Side-chain changes in a nanobody modelled against YjcQ

The target was the YjcQ protein of Lactococcus lactis subsp. cremoris, represented by a sequence that may cover only one domain: MAKDDFFYISYKILAYLYHAMKKGEKIDPGVFDPQNYRVSYPYLNDILEELKENGYIKGVSFIETKDGKLITGLSDIKITIKTRIAS

The starting binder was a nanobody of 124 residues: QVQLVESGGSLVQPGGSLRLSCAASGRPFSNLIMGWFRQAPGKEREFVAAISKSGGSTNYADSAKGRFTLSRDNTKNTVYLQMNSLKPDDTAVYYCAANFAWYPTPYEEAYYYWGQGTQVTVSS

Here is the predicted structure of the unmutated complex.
Amino acid sequence: MAKDDFFYISYKILAYLYHAMKKGEKIDPGVFDPQNYRVSYPYLNDILEELKENGYIKGVSFIETKDGKLITGLSDIKITIKTRIAS
Amino acid sequence: QVQLVESGGSLVQPGGSLRLSCAASGRPFSNLIMGWFRQAPGKEREFVAAISKSGGSTNYADSAKGRFTLSRDNTKNTVYLQMNSLKPDDTAVYYCAANFAWYPTPYEEAYYYWGQGTQVTVSS
């Protein structure tokens, strides 16, 4: 298993989103492939959910299914004003 | 980014067979869950089938079970949908889709990469 680094992965995600916003670039959902960070899908979802709950990102939703939690809206994910101020 | 290109859509008679292909580029294909959806005129897009990263697990809509077979060739970055015993109700635009979920999910919202679609028409 790759190193679990909750805060490192959070930083990488927020930095990507900030860069994409400044350049006007479309979000590539592939940045959120858990294999990029050597973590499981549920673990990456926990990170994204934490970022949303703490007000750092918006535009994503989580659907509970029989087979687990799924994230939607990654193509429309955005940083918030809180993220811009805290950076 | 991932680009998905479908091919193989055609006009066929009822009872006929077609094989649809979806070629993927832009990311390691082996990291992708692949799926097929379809949309008939005037209807909402619906799930047809999905296959795991390794090809070891598949999920089929009830309308596809027993007639359609989904497979993948990770050396060619391609998924195949073999459609047998086609019926007029199978007429639709068929879309290839991809995501990096851990299982072949029927939820359209989980798929972030989509092809342009290929038309399948089943008519006498």

The site on the target included the helical residues P29, G30, F32, P34, Y41 and P42, the strand residues I63 and L70 to T72, and the loop residues D28, D33, T65, D67 and L74. The nanobody approached it mainly through its third binding loop, CDR3, with additional contacts from CDR1 and the N-terminus. Both chains are numbered sequentially, without an antibody numbering scheme. All structures and binding effects described here, however plausible, were computed rather than measured. Each step was compared with the working design, meaning the best variant up to that point.

The first step combined three CDR3 swaps, Y103F/T105H/E109D, and its predicted effect on binding was an improvement. Without its hydroxyl, residue 103 lost a hydrogen bond to target T65, but it still lay against target D67 and L70 and now reached G68. H105 and D109 kept their predecessors' partners, target L70 and T72 respectively. Nearby, binder Y107 gained contact with target I63, and binder A110 with target L70. Closer packing along these strands may have accounted for the gain, although this step could not credit any one swap. All three were carried forward.

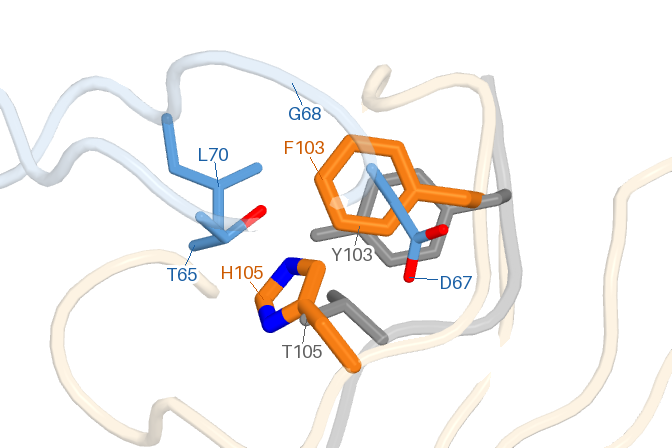
Y103F and T105H beside target T65, D67, G68 and L70, with old side chains in gray, new ones in orange and target residues in blue. Each close-up shows one of several predicted models, with close polar atoms joined by dashes; the discussion ignores those that don't recur across predictions.

Versus the updated working design, the W102L variant was predicted to be the stronger binder. Tryptophan at this CDR3 position had touched target Y41, P42 and G68, whereas leucine touched only Y41 and P42. A compact aliphatic side chain apparently suited these two rings better than the bulky indole did. L102 was retained.

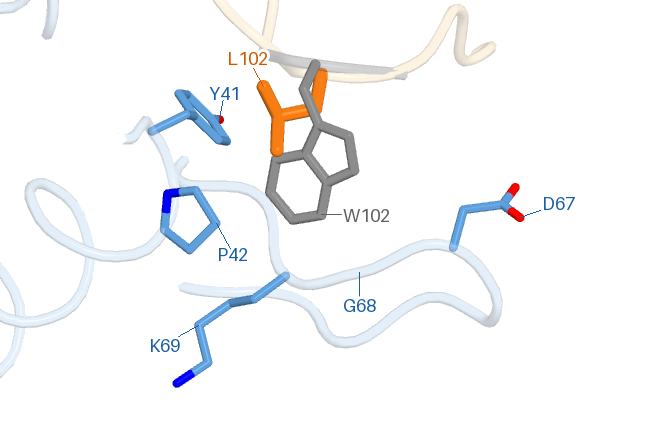
W102L with target Y41, P42, D67, G68 and K69.

When R27I was examined in CDR1, predicted binding was greatly diminished, and the swap was discarded. Binder R27 had rested against target G30, and in the starting design it had also formed a salt bridge with target D33. The isoleucine variant could not be placed reliably on the target. A long, positive side chain may have suited the neighbourhood of target D28 and D33, though the G30 contact alone did not explain so large a loss.

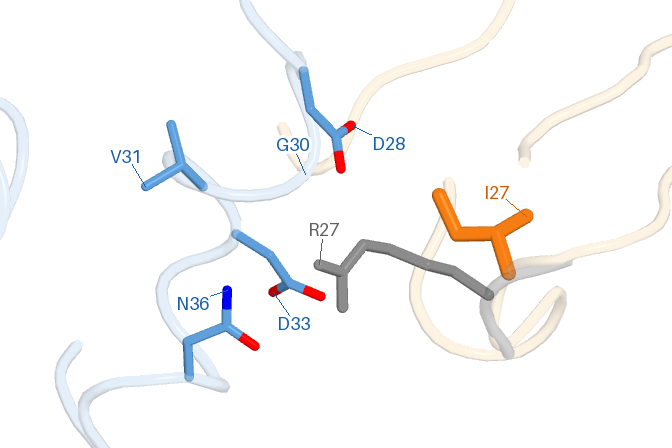
R27I laid onto the earlier design's pose, near target D28, G30, D33 and N36.

The next swap was Y107E, with which modelled binding worsened sharply. This CDR3 tyrosine had lain across target I63, T65 and L70, and the variant yielded no dependable complex. Glutamate would have brought a charge to a largely nonpolar patch while removing the ring that covered it. Y107 stayed.

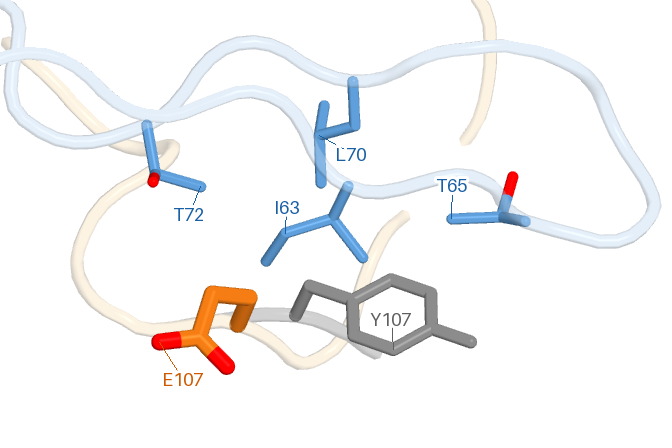
Y107E with target I63, T65, L70 and T72.

Introduced into the same working design, Y107G produced a large predicted loss in binding. Again no binding mode could be assigned with confidence. Because glycine adds no charge, the two results together suggested that losing the tyrosine's packing on target I63, T65 and L70 was costly in itself, although glycine may also have loosened the loop. The swap was not kept.

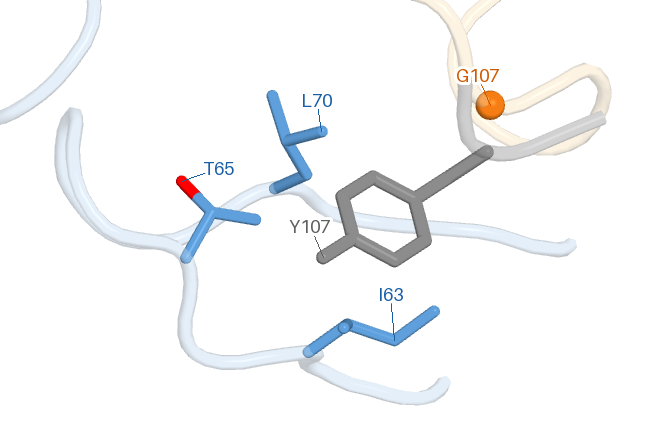
Y107G with target I63, T65 and L70.

With R27M/Y112H/Y113G, the computed affinity was lowered substantially, and the set was rejected. Before the swaps, binder R27 had touched target G30, binder Y112 had packed against target P29 and L74, and binder Y113 had met target P29 while hydrogen bonding to the backbone of G30. The variant's position on the target was uncertain. All three swaps altered the cover around target P29 and G30, so their individual costs could not be separated.

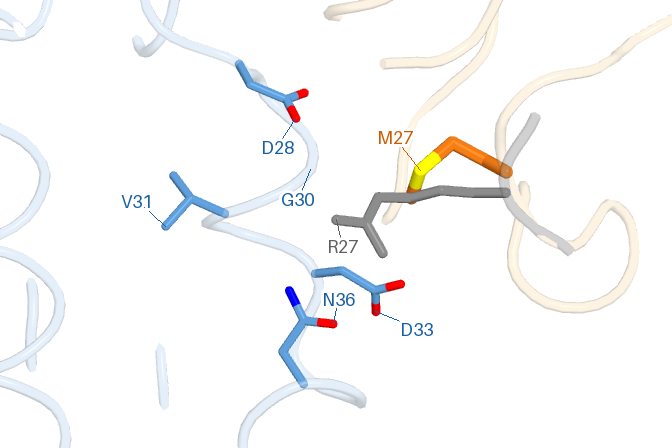
R27M laid onto the earlier design's pose, near target D28, G30, D33 and N36.

The predicted effect of F100L/F103V/Y107L on binding was a large reduction. Binder F100 had covered target F32, D33 and P34, binder F103 had met target D67, G68 and L70, and binder Y107 had spanned target I63, T65 and L70. No credible complex emerged once these three CDR3 rings became smaller aliphatic groups. Hydrophobic character alone therefore seemed insufficient at one or more of these positions, and the working design was unchanged.

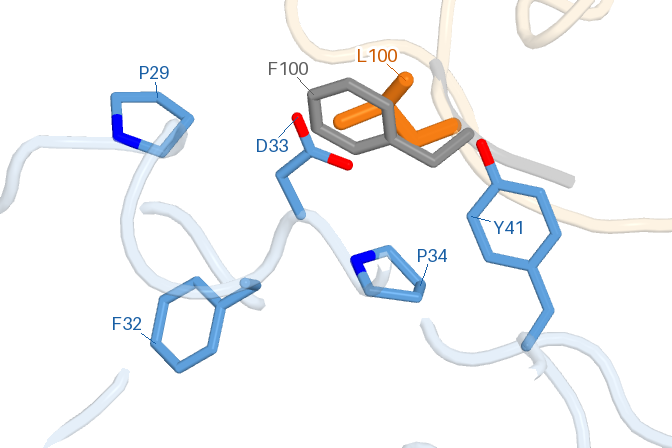
F100L with target P29, F32, D33, P34 and Y41.

Versus the working design, the H105T variant, which undid one of the first swaps, was probably the weaker binder. Both residues touched target L70, so the contacts did not distinguish them, but the flat imidazole may have covered the leucine more fully. This reversal isolated a predicted benefit of H105, which was kept.

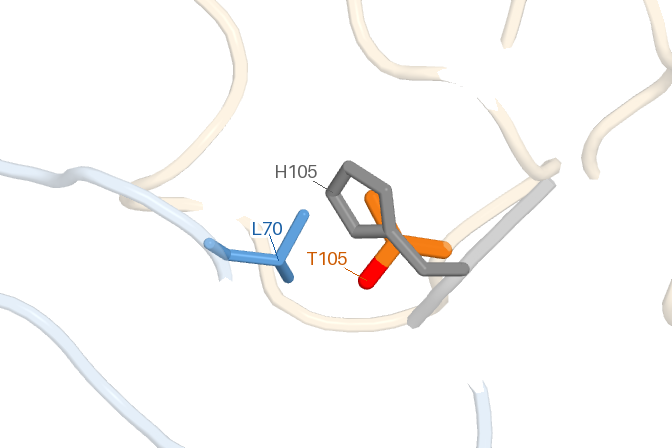
H105T with target L70.

The following step examined A101F in CDR3, and modelled binding was strongly diminished by it. Alanine had sat against target Y41. Phenylalanine kept that contact and reached target L70, while binder F100 gained target P29 and binder Y112 gained a hydrogen bond to the backbone of target I71. Binder L102, however, lost target P42. The added bulk seemed to have shifted the loop into a poorer fit despite the new contacts, and A101 remained.

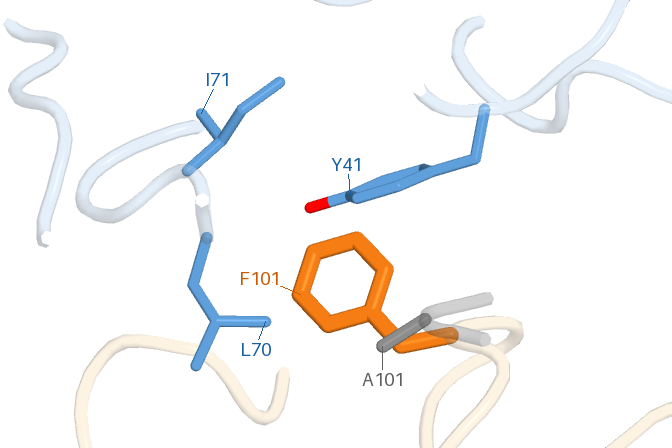
A101F with target Y41, L70 and I71.

For R27H/A101L/F103I, predicted binding worsened greatly. The original residues had touched target G30, target Y41, and target D67, G68 and L70, respectively, and the variant had no well-defined placement. Replacing R27 and enlarging A101 had each been unfavourable alone, so either could have contributed, while the role of F103I was unresolved. None was adopted.

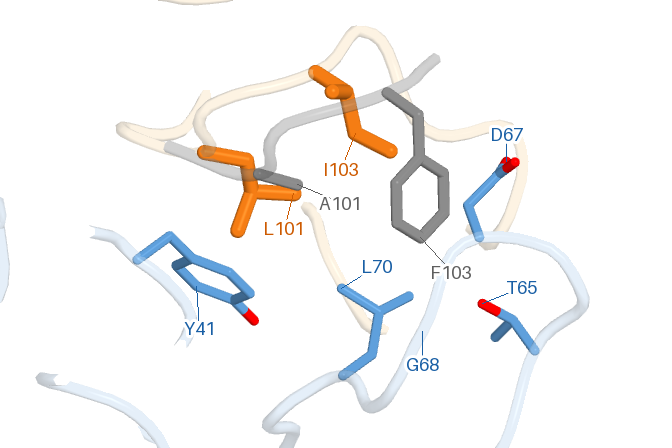
F103I and A101L with target Y41, T65, D67, G68 and L70.

Introduced into the working design, I33L/F103Y/Y112I produced a predicted gain in binding. Binder residue 33, in CDR1, had no persistent target contact before or after. The restored tyrosine at 103 touched only target D67, giving up G68 and L70. I112 kept the tyrosine's contacts with target P29 and L74, both nonpolar partners suited to an aliphatic side chain. Elsewhere, binder N31 gained a hydrogen bond to target D33, and binder F100 reached target Y41. A modest reseating of the loops may have been responsible, but no swap was isolated. This variant became the working design.

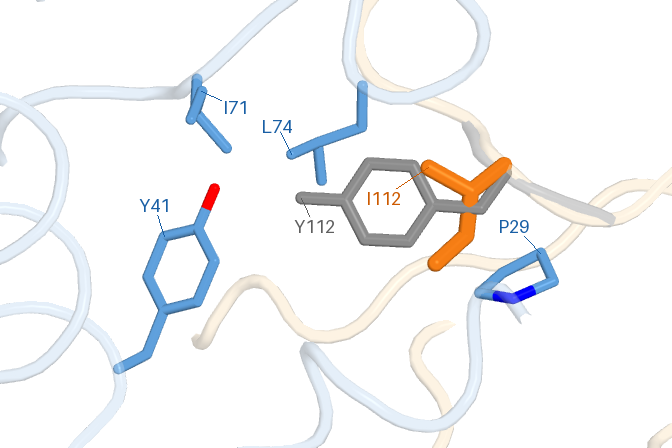
Y112I with target P29, Y41, I71 and L74.

With Y103K, the computed affinity was neither appreciably raised nor lowered. Lysine lay against target D67 as tyrosine had, and formed no salt bridge despite the opposite charges. An aromatic ring thus seemed dispensable here in this background. Y103 was left in place.

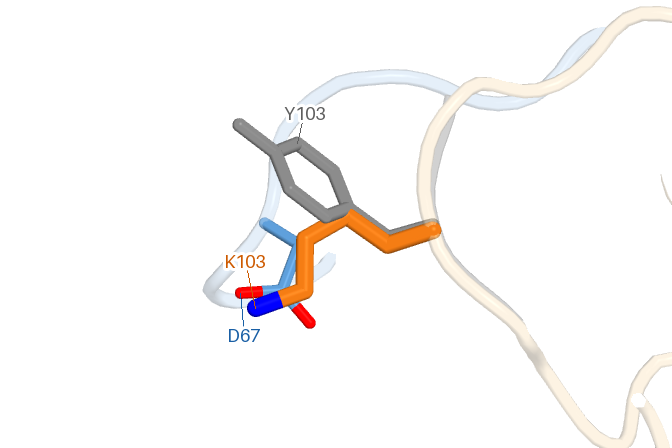
Y103K with target D67.

The predicted effect of D109Q on binding was essentially neutral. Aspartate and glutamine both touched target T72, as the original glutamate had. This contact apparently required neither a negative charge nor a precise side-chain length, and D109 stayed.

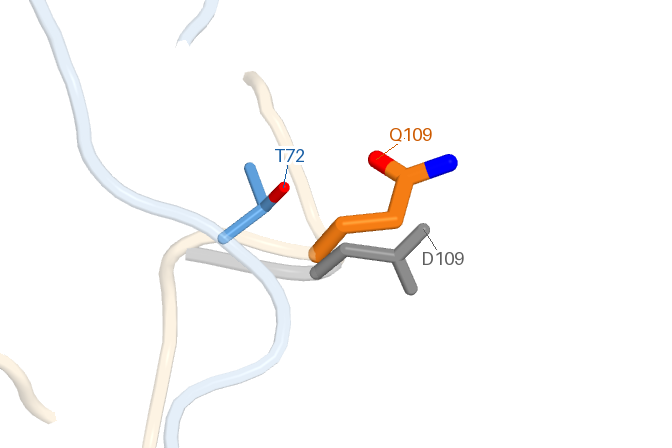
D109Q with target T72.

Versus the working design, the L102G/P104D/H105N variant was probably a much weaker binder. Binder L102 had packed on target Y41 and P42, and binder H105 on target L70, while binder P104 had made no lasting contact. The variant could not be positioned with confidence. Lost packing and a more flexible CDR3, with a glycine added and a proline removed, were both plausible causes. The set was dropped.

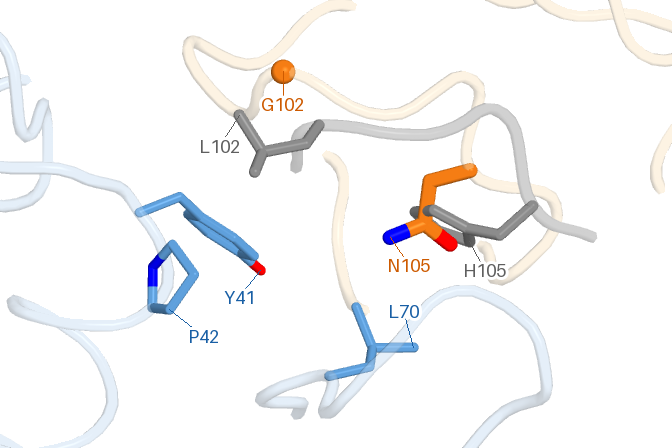
L102G and H105N with target Y41, P42 and L70.

When L102F was examined, predicted binding was diminished. Leucine had met target Y41 and P42, but phenylalanine held no consistent contact with the target. Together with the earlier tryptophan result, this suggested that aromatic side chains fitted this position poorly. Leucine was kept.

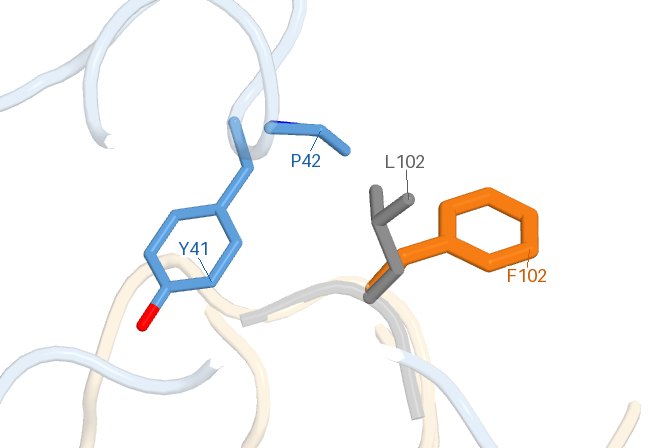
L102F with target Y41 and P42.

The swap L102V followed, and modelled binding held at about the same level. Valine only grazed target Y41 and no longer reached P42. Extensive packing by residue 102 therefore seemed less important than avoiding a bulky ring, since reduced contact alone carried no evident cost. The working design retained leucine.

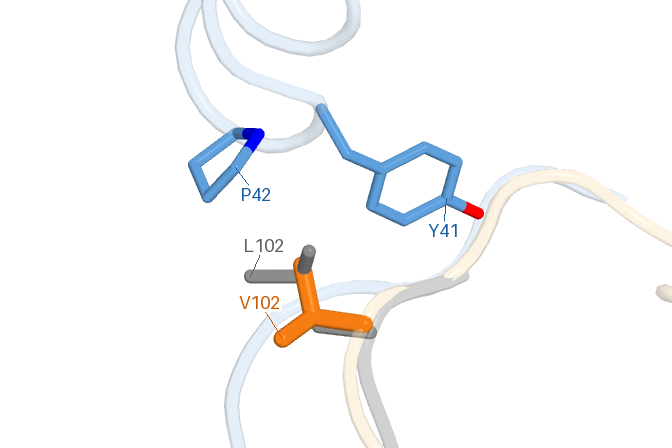
L102V with target Y41 and P42.

The best design overall carried I33L/W102L/T105H/E109D/Y112I, with position 103 back at tyrosine. It was predicted to bind far better than the starting nanobody, through a confidently modelled interface. Its sequence was: QVQLVESGGSLVQPGGSLRLSCAASGRPFSNLLMGWFRQAPGKEREFVAAISKSGGSTNYADSAKGRFTLSRDNTKNTVYLQMNSLKPDDTAVYYCAANFALYPHPYEDAYIYWGQGTQVTVSS

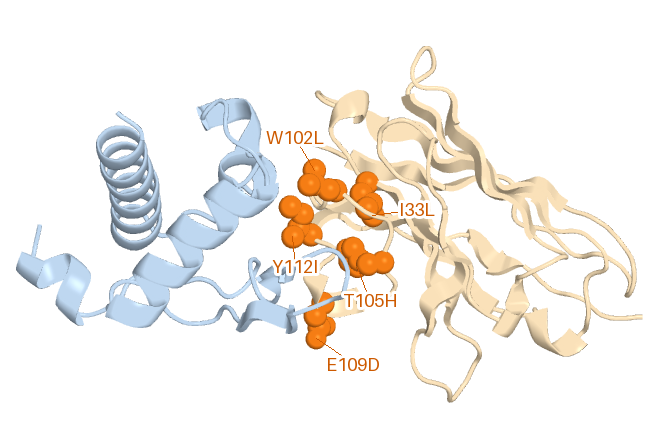
The whole final complex, with the target in pale blue, the binder in pale orange and side chains that differ from the start as orange spheres.

Taken together, the predictions favoured a binder whose CDR3 spread across the target's nonpolar patches. On the strands, they favoured tyrosine at binder position 107 over target I63, T65 and L70, and histidine rather than threonine at 105 against target L70. Beside target Y41 and P42, they favoured a small residue at binder 101 and a compact aliphatic one, leucine or valine, at 102. The best design also used binder F100 against target F32, D33, P34 and Y41, and binder I112 and Y113 around target P29, although these were never varied singly. Arginine was preferred at binder 27 wherever it was tested, even though it made no steady contact in the final complex. Binder position 103 tolerated tyrosine or lysine, and 109 aspartate or glutamine. The changes to avoid, according to the predictions, were replacing R27, putting glutamate or glycine at 107, adding bulk at 101 and placing an aromatic ring at 102.